User: I have an antibody Fv aimed at a site where a helix end, a loop and a neighbouring strand meet. What chemical problem does that surface pose?

Model: It is a mixed surface. Lysines and an arginine give it a largely positive character, but aromatic and aliphatic side chains sit among them, along with an occasional acid. A binder needs negative charge for the basic residues, greasy or aromatic surface for the patches between them, and hydrogen bonds to exposed backbone.

User: The target is a DUF930 domain-containing protein from Hyphomicrobiales. Here are the sequences.

Target: MEPNTRLEQICDFEAMKRIKQDTGKFADRAKSDITVRPQHKGHTLTVNGGAFRADGRWFELSFVCKGTPDHLHVTAFKYKIGKQIPQTKWSELGLWR

Starting Fv, VH then VL: VH: QVQLVQSGAEVKKPGSSVKVSCKASGGDFSSYRISWVRQAPGQGLEWMGWIYTDSGITNYAQKFQGRVIITADESSNTAYMELNSLKSEDTAVYYCAKIDGDGFFSDDTDSNDEDEIWGQGTMVTVSS VL: DIVLTQTPLSLPVSLGDQASISCRSSQSLLKDNGETQLHWYLQKPGQSPKLLIYKASIRISGVPDRFSGSGSGTDFTLKISRVEAEDLGVYFCSQSFHGFQLTFGAGTKLELK

Folding the sequences together gives this model.
Amino acid sequence: MEPNTRLEQICDFEAMKRIKQDTGKFADRAKSDITVRPQHKGHTLTVNGGAFRADGRWFELSFVCKGTPDHLHVTAFKYKIGKQIPQTKWSELGLWR
Amino acid sequence: QVQLVQSGAEVKKPGSSVKVSCKASGGDFSSYRISWVRQAPGQGLEWMGWIYTDSGITNYAQKFQGRVIITADESSNTAYMELNSLKSEDTAVYYCAKIDGDGFFSDDTDSNDEDEIWGQGTMVTVSS
Amino acid sequence: DIVLTQTPLSLPVSLGDQASISCRSSQSLLKDNGETQLHWYLQKPGQSPKLLIYKASIRISGVPDRFSGSGSGTDFTLKISRVEAEDLGVYFCSQSFHGFQLTFGAGTKLELK
Repeated sequence: MEPNTRLEQICDFEAMKRIKQDTGKFADRAKSDITVRPQHKGHTLTVNGGAFRADGRWFELSFVCKGTPDHLHVTAFKYKIGKQIPQTKWSELGLWR
Repeated sequence: QVQLVQSGAEVKKPGSSVKVSCKASGGDFSSYRISWVRQAPGQGLEWMGWIYTDSGITNYAQKFQGRVIITADESSNTAYMELNSLKSEDTAVYYCAKIDGDGFFSDDTDSNDEDEIWGQGTMVTVSS
Repeated sequence: DIVLTQTPLSLPVSLGDQASISCRSSQSLLKDNGETQLHWYLQKPGQSPKLLIYKASIRISGVPDRFSGSGSGTDFTLKISRVEAEDLGVYFCSQSFHGFQLTFGAGTKLELK
């Protein structure tokens, strides 16, 4: 698997894990490229245009995620839950129920 | 530098509701997780629930589920806690607080965390 | 829910005494990353609670070194090597292990004999 794709996958899983841990809500989907492309620098992934789904609702998501050099493990992670995305915008953004 | 300033004391009758406000002063509380904690006279601290101010996501302690509603208004930098069906046992000081030392930034490489911020408390007295 | 049991509930002291307060958790507070999600607060009369010790043993900036926290998994201790008048008040332990719920111990009142 391409190393940047691998980093995106482990970071998206880490985001869903952290949201579940911190909110108690089951985040069952995360997308990192809804409005702004993810930015890679070395082993650090910055996401400013992401979203996650929980309880049938979508929310804006941003994060900074650092991986090991092999991109197999997350070493640092911080994130922000943003505003709820109105259902009227879901089709435009490629989001679903 | 940011302070949480709460609304004033209230006296309520049993069966009524109270809505306590918590306003951030000296800064913006967007992206905060604001917790509500109460303390009956001479008793310990009891966590009631929290809200993420941007998203509106909440979680409530099971004891208060169904009676408490926590909301936030970003345009006014204010969070609210409403407690319904008041009983004399609800007589307490109610605090709002930012308690997320480990929350969304627990893996931050900066050493220590942002300081916790507690409001001054709001006395709610429920009596006949 | 995670239950925190504090002992004693009241601790009378003379100034200059050593004080020791216990907090026991119904389950381990040790996270996979090696950090322990147990915290200590001091509430002085008429004031809001203030965080004193973070993650079992880390003193918050400005907390005197006469305060120390220790403990393992489920059993935690706050010690004050020499009690001063400004230390009087109620001490609470709290936990943030899950992140989505908080709980507090019942408190220990440190008071003069």

Model: I number each chain sequentially as shown, so these are not standard antibody numbers. Everything here, structures and effects alike, comes from a structure prediction model; nobody has measured binding.

In the starting model, VH does most of the work. Trp50, Tyr52 and Ile57 in CDR-H2 pack against the target, Asp54 pairs with target Lys80, and framework Glu74 pairs with target Lys83. CDR-H3 lies along the target strand, and VL Phe100 in CDR-L3 covers target Thr23 and Gly24.

User: Before I put the first round on the order sheet, tell me: does it hurt binding to the target? It has three VH substitutions: serine in place of Arg33, histidine in place of Phe104 and phenylalanine in place of Asp107.

Model: Yes, predicted binding suffers badly, so the parent stays. In the parent, the Arg33 side chain in CDR-H1 hydrogen-bonds to the backbone of target Asp22. In CDR-H3, Phe104 packs on target Asp22 and Tyr79, and Asp107 forms a salt bridge with target Arg18. The model finds no dependable placement for the variant. Phenylalanine cannot replace the charge of Asp107, which probably matters, but the three changes can't be separated.

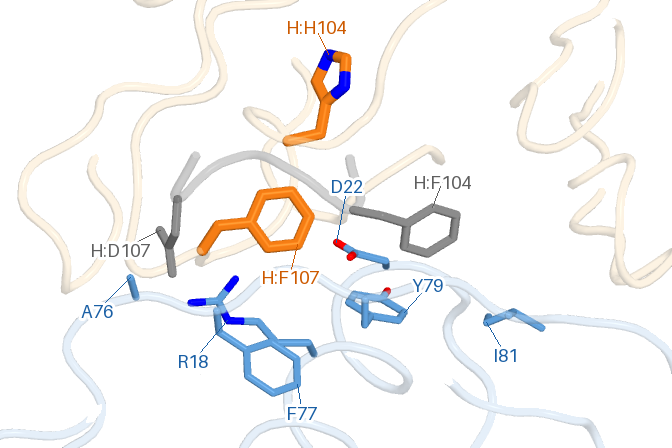
Phenylalanine in place of VH Asp107 and histidine in place of VH Phe104, laid onto the parent's pose near target Arg18, Asp22 and Tyr79; old side chains are gray, new ones orange and the target's blue. In every panel, a dashed line is a polar contact in that particular model; the text counts only contacts that most of the models share.

User: Valine in place of VH Asp107, together with lysine in place of VL His98: does the pair help or hurt?

Model: It hurts, by a large predicted margin, and the parent is kept. Asp107 again loses its negative charge opposite target Arg18. His98, in CDR-L3, only grazes target Gln21 and Asp22 in the parent. The variant has no reliable pose, so its new contacts can't be read. Losing the acid is a plausible cause, though the lysine may contribute.

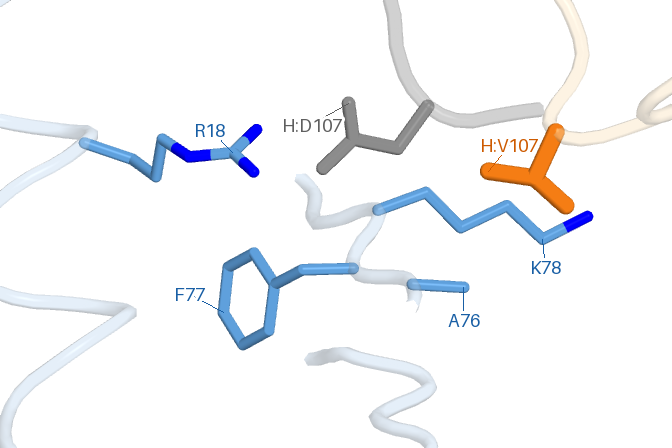
Valine in place of VH Asp107, laid onto the parent's pose, with target Arg18, Ala76, Phe77 and Lys78.

User: Rate this round as a modification to the binder's binding: in VH, aspartate in place of Ser31, arginine in place of Tyr52 and tyrosine in place of Ile57; in VL, serine in place of Phe100.

Model: Harmful, most likely, and strongly so; the parent is unchanged. Ser31 hydrogen-bonds to target Lys80, Tyr52 packs on target Thr23 and Ile81, Ile57 on target Lys25 and Phe59, and Phe100 on target Thr23 and Gly24. The modelled variant never settles on the site. Three of the four substitutions alter packing side chains, which may be the trouble, but no single one can be blamed.

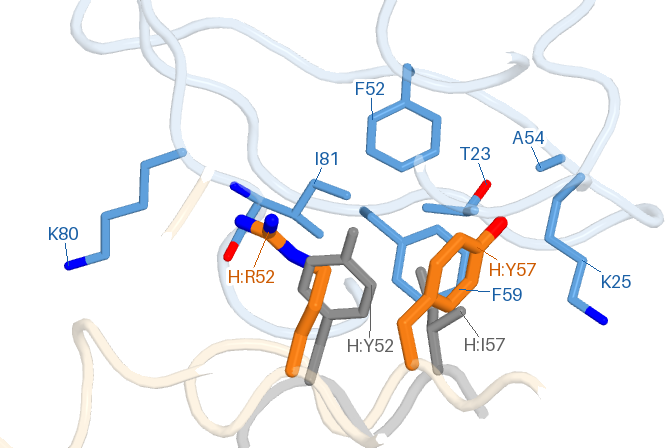
Tyrosine in place of VH Ile57 and arginine in place of VH Tyr52, laid onto the parent's pose, with target Thr23, Lys25, Phe59 and Ile81.

User: Suppose someone swapped in glutamate in place of VL His98, and nothing else. Would that be an upgrade for binding?

Model: Yes, a predicted upgrade, and a clear one. It becomes the new parent. The contacts hardly explain it: His98 lightly touches target Gln21 and Asp22, while Glu98 lightly touches Gln21 alone. My inference is that a negative charge suits this neighbourhood, since target Lys20 is next to Gln21. As the only change, the glutamate earns the credit.

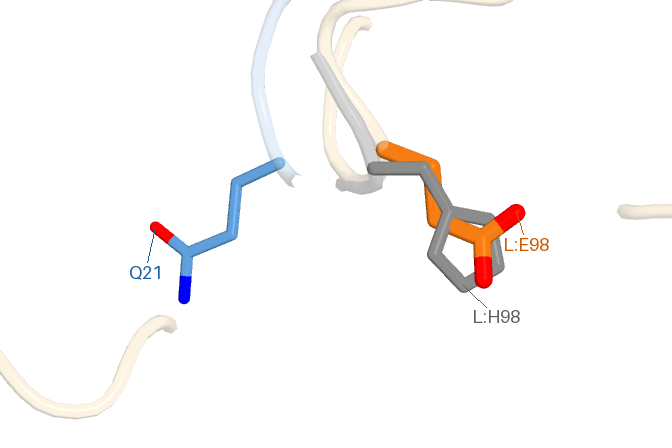
Glutamate in place of VL His98, beside target Gln21.

User: Quick sanity check on four VH substitutions in that parent: threonine in place of Ser31, leucine in place of Arg33, asparagine in place of Gly103 and tryptophan in place of Phe104. Gain, loss, or wash?

Model: Loss, and a large one by prediction, so the glutamate parent stands. Here Ser31 lightly touches target Lys80, Gly103 lightly touches target Asp22, and Phe104 packs on target Tyr79. Arg33 still bonds to the backbone of Asp22, something a leucine side chain cannot do. That is a likely contributor, but the model gives no trustworthy pose and the four effects remain tangled.

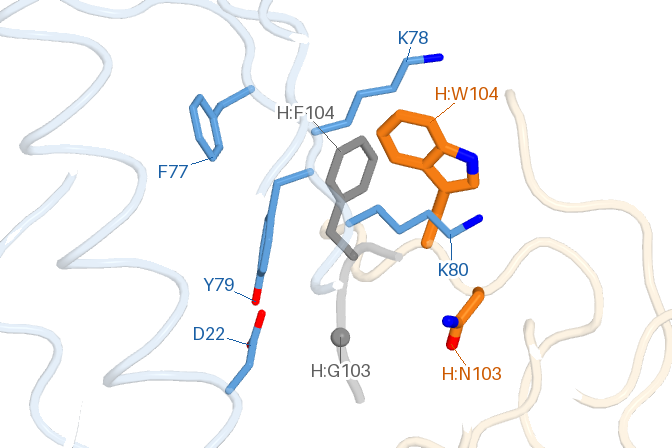
Tryptophan in place of VH Phe104 and asparagine in place of VH Gly103, laid onto the parent's pose, with target Asp22, Tyr79 and Lys80.

User: Before I put arginine in place of VL Phe100 on the order sheet, tell me: does it hurt binding to the target?

Model: Yes, it is predicted to hurt badly, and here the arginine is the only change. The parent keeps Phe100, which packs on target Thr23 and Gly24 while its backbone hydrogen-bonds with that of target Asp22. With arginine the model can't place the binder convincingly. The contacts don't say why; one might have expected a positive charge to suit Asp22.

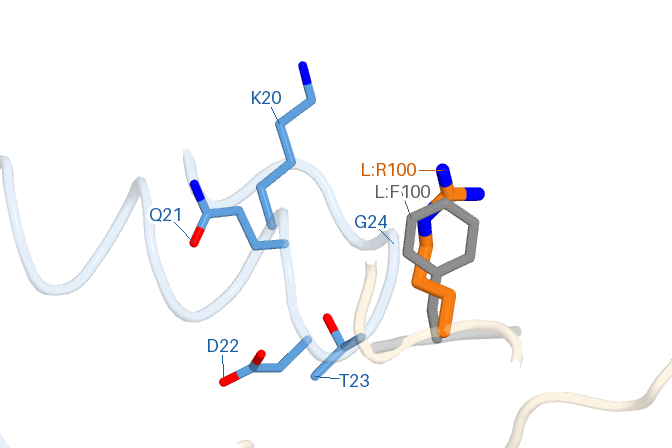
Arginine in place of VL Phe100, with target Lys20, Gln21, Asp22, Thr23 and Gly24.

User: Does the same VL arginine help or hurt when it comes with glycine in place of VH Phe105?

Model: It hurts, again by a wide predicted margin, and neither change is kept. This time there is a pose to inspect. Arg100 packs on target Asp22, Thr23 and Gly24 and keeps the backbone bond, so its local contacts look sound. But Phe105, which packs on target Tyr79, gives way to a glycine making only slight contacts. VH Asn59 also loses a hydrogen bond to the backbone of Thr23, and VL Lys31 ends up near target Arg18, where like charges should repel. How much each contributes is unclear.

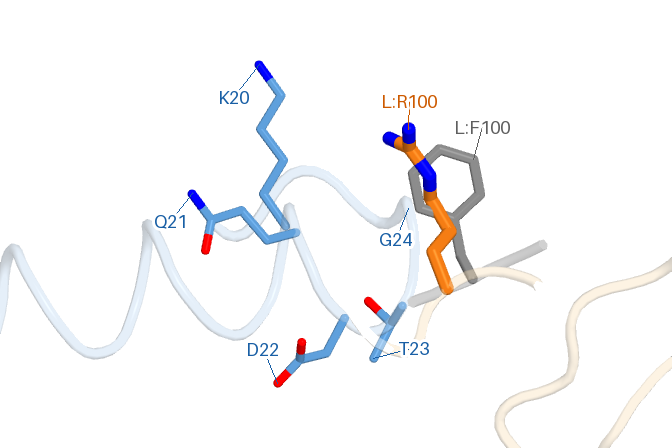
Arginine in place of VL Phe100 in the paired variant, with target Asp22, Thr23 and Gly24.

User: Rate aspartate in place of VH Ser106, on its own, as a modification to the binder's binding.

Model: Neutral, most likely, so the parent keeps Ser106. That serine, in CDR-H3, just brushes target Lys78. Asp106 makes no lasting contact with the target, and neighbouring Phe105 loses its packing on Tyr79. The contacts alone would suggest a small loss, and they don't explain why the predicted result holds level.

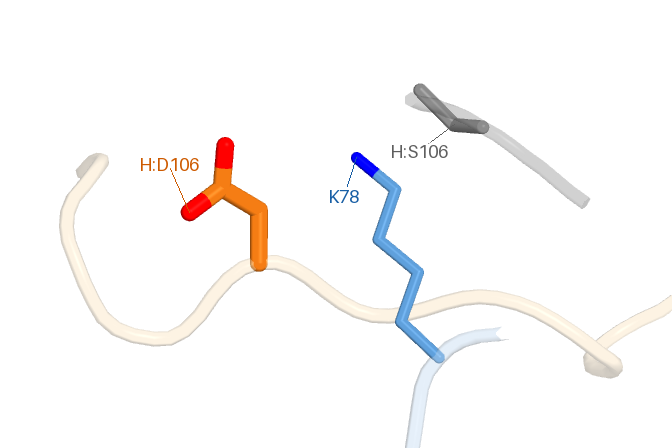
Aspartate in place of VH Ser106, with the old binder laid onto the new pose, near target Lys78.

User: Suppose someone swapped in arginine in place of VH Gly103, tyrosine in place of VH Phe105 and glutamine in place of VL Phe100. Would that be an upgrade for binding?

Model: No, a steep predicted downgrade, and the parent stays. Gly103 has only a light touch on target Asp22, whereas Phe105 packs on Tyr79 and Phe100 on Thr23 and Gly24. Glutamine has no aromatic ring to replace the one at position 100, a possible reason for the loss. With no dependable pose and three changes, that can't be confirmed.

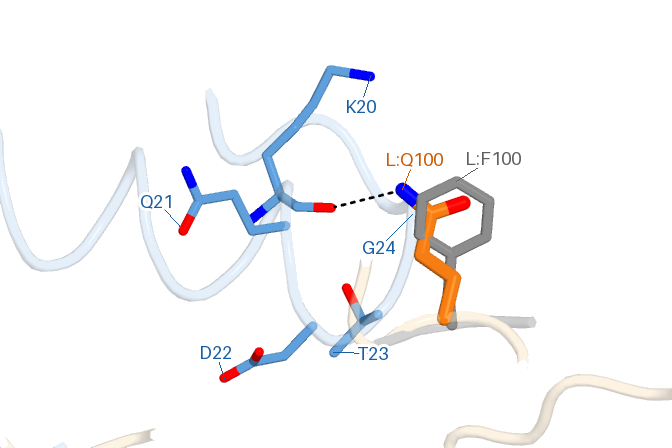
Glutamine in place of VL Phe100, with target Gln21, Asp22, Thr23 and Gly24.

User: Quick sanity check on serine in place of VH Ile57 with glutamate in place of VH Thr109: gain, loss, or wash?

Model: Loss, and the model expects a heavy one. The parent is retained. Ile57 packs on target Lys25 and Phe59, while Thr109, in CDR-H3, has no steady target contact. Serine is small and polar, so it probably gives up the greasy packing beside Phe59. The glutamate's share is unknown, and the variant's pose is too uncertain to help.

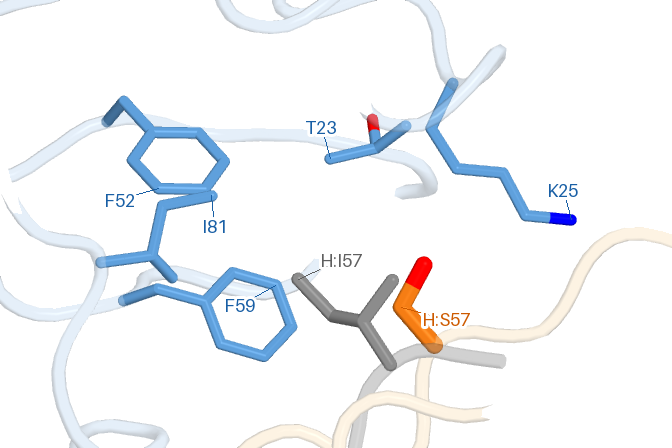
Serine in place of VH Ile57, with target Thr23, Lys25, Phe59 and Ile81.

User: Before I put three VH substitutions on the order sheet, tell me: do they hurt binding to the target? They are leucine in place of Tyr52, tyrosine in place of Phe104 and aspartate in place of Ser106.

Model: No, together they are predicted to help, and all three pass into the new parent. Leu52 keeps only light contact with target Thr23 and Ile81, where Tyr52 packed. CDR-H3 gains more: Tyr104 packs on target Lys78, Tyr79 and Lys80, and Asp106 now packs on Lys78. An acid beside a lysine is a sensible match. Still, Asp106 alone was a wash, so the gain belongs to the set or to a partner not tested alone.

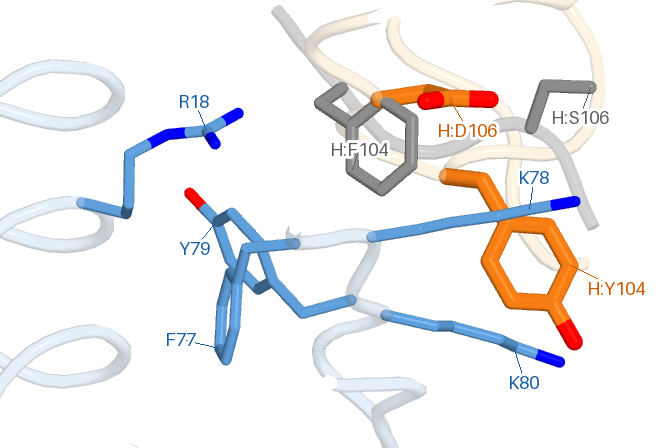
Tyrosine in place of VH Phe104 and aspartate in place of VH Ser106, with the old binder laid onto the new pose, near target Arg18, Lys78, Tyr79 and Lys80.

User: In the new parent, does tryptophan in place of VH Ser55 plus serine in place of VL Phe100 help or hurt?

Model: It hurts, severely according to the model, and the parent is unchanged. Ser55, in CDR-H2, fits against target Phe59, and Phe100 now packs on target Asp22. Tryptophan is far larger than serine and may crowd that spot, but the loss of Phe100 could matter as much. No reliable pose is available to decide.

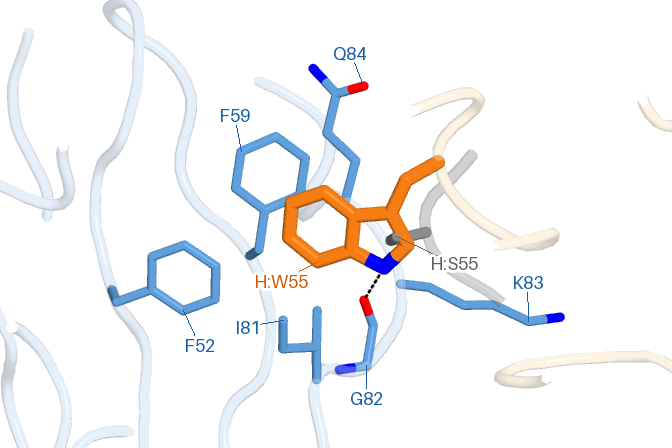
Tryptophan in place of VH Ser55, with target Phe59, Ile81, Gly82 and Lys83.

User: Rate asparagine in place of VH Asp54 with arginine in place of VL Phe100 as a modification to the binder's binding.

Model: Beneficial, most likely, and both substitutions enter the parent. Asp54 lightly touches target Lys80, Ile81, Gly82 and Lys83; Asn54 hydrogen-bonds to Lys83. Arg100 packs on target Asp22 and forms a salt bridge with it, a natural pairing of opposite charges. VH Ser31 loses its hydrogen bond to Lys80. Arginine failed here alone in an earlier parent, so its effect depends on context. Whether Asn54 or the altered CDR-H3 makes the difference is unresolved.

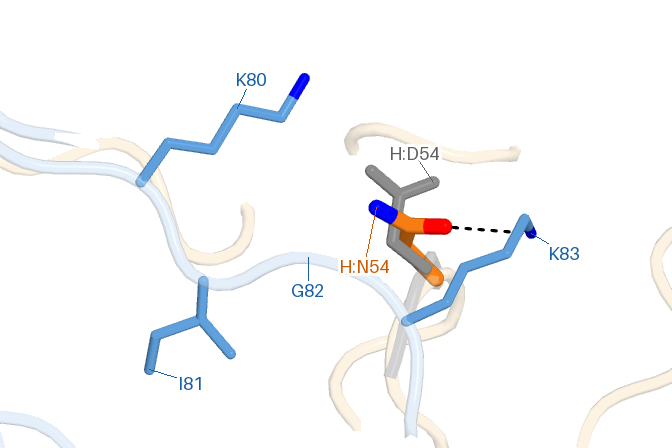
Asparagine in place of VH Asp54, with target Lys80, Ile81, Gly82 and Lys83.

User: Suppose someone swapped in tyrosine in place of VH Ile57, histidine in place of VH Tyr104 and serine in place of VL Gly99. Would that be an upgrade for binding?

Model: No, a large predicted downgrade, so none is adopted. Ile57 packs on target Lys25 and Phe59, Tyr104 packs on target Lys78, and the backbone of Gly99 hydrogen-bonds with that of target Gln21. The variant finds no stable placement in the model. Tyrosine is bulkier than isoleucine and may not fit the same space, though the other two changes are equally open to suspicion.

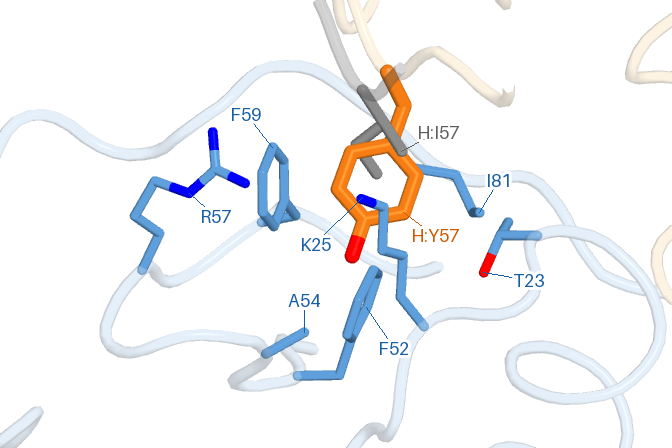
Tyrosine in place of VH Ile57, with target Thr23, Lys25, Phe59 and Ile81.

User: Quick sanity check on glycine in place of VH Phe105 with aspartate in place of VL Asn33: gain, loss, or wash?

Model: Wash, by prediction, and the parent keeps both original residues. Phe105 packs on target Asp22 and Tyr79 and shares a backbone hydrogen bond with Tyr79. Gly105 only skims target Phe77, Lys78 and Tyr79, and Gly103 loses its backbone bond with Ile81. Position 33, in CDR-L1, has no steady target contact before or after. The contacts look poorer, and nothing in them explains the level result.

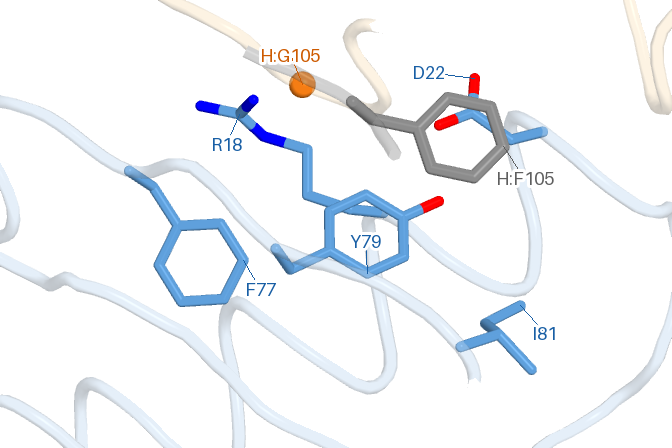
Glycine in place of VH Phe105, with target Asp22, Phe77, Tyr79 and Ile81.

User: Before I put this round on the order sheet, tell me: does it hurt binding to the target? In VH it has tyrosine in place of Phe29, glutamate in place of Gly103 and glycine in place of Phe105; in VL, proline in place of Lys31.

Model: No, the set is predicted to help, and all four substitutions are carried forward. Tyr104 now also packs on target Asp22 and takes up a backbone hydrogen bond with Tyr79, the bond Phe105 used to make. Glu103 lightly touches target Lys78 and Tyr79. There are costs: Gly103's backbone bond with Ile81 goes, as do Asp107's salt bridge with Arg18 and its bonds to Phe77. Position 29 has no steady contact either way, and Pro31 loses a light touch on Asp22. Tyr104's larger role may offset the losses, but the credit can't be divided.

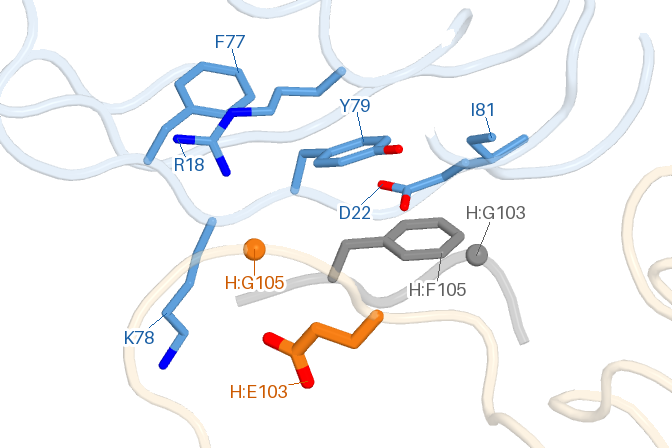
Glycine in place of VH Phe105 and glutamate in place of VH Gly103, with target Arg18, Asp22, Lys78, Tyr79 and Ile81.

User: So which design is best overall, and how far is it from the start?

Model: The one from that round, predicted to be far better than the starting Fv. VH carries Tyr29, Leu52, Asn54, Glu103, Tyr104, Gly105 and Asp106; VL carries Pro31, Glu98 and Arg100.

Best design, VH then VL: VH: QVQLVQSGAEVKKPGSSVKVSCKASGGDYSSYRISWVRQAPGQGLEWMGWILTNSGITNYAQKFQGRVIITADESSNTAYMELNSLKSEDTAVYYCAKIDGDEYGDDDTDSNDEDEIWGQGTMVTVSS VL: DIVLTQTPLSLPVSLGDQASISCRSSQSLLPDNGETQLHWYLQKPGQSPKLLIYKASIRISGVPDRFSGSGSGTDFTLKISRVEAEDLGVYFCSQSFEGRQLTFGAGTKLELK

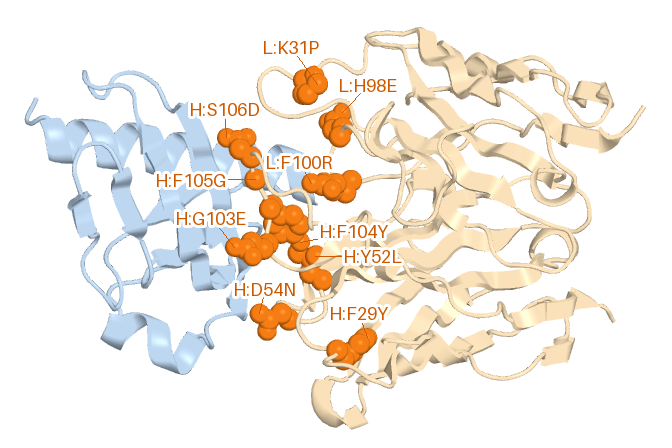
The whole final complex, with the target in pale blue, the binder in pale orange and the side chains that differ from the start as orange spheres.

User: What, then, does this target want from a binder?

Model: The predictions favor acids facing its basic residues. In the final model, VH Asp106 pairs with target Arg18, VL Glu98 with Lys20 and VH Glu74 with Lys83. Glu98 has the firmest support, having helped alone; lysine there appeared only in a failing pair. Asp106 was neutral alone, and Glu74 was never varied.

In CDR-H3, they favor tyrosine at VH 104, packing on target Asp22, Tyr79 and Ile81. Histidine and tryptophan there occurred only in losing sets. Glycine at 105 looks acceptable in the later designs, but not proven helpful by itself.

In CDR-H2, keep Ile57 against target Lys25 and Phe59, and a small residue at 55. Serine or tyrosine at 57 and tryptophan at 55 are best avoided, though each was tested only in company. Trp50, packing on Thr23, was never varied. In CDR-H1, keep Arg33 for the backbone of Asp22; serine and leucine there both belonged to failing sets.

VL 100 needs the most care. Arginine can pair with target Asp22, but it failed in the earlier parent and succeeded only alongside Asn54 in a later one. Serine and glutamine there appeared only in losing combinations. Judge that position together with its surroundings, never alone.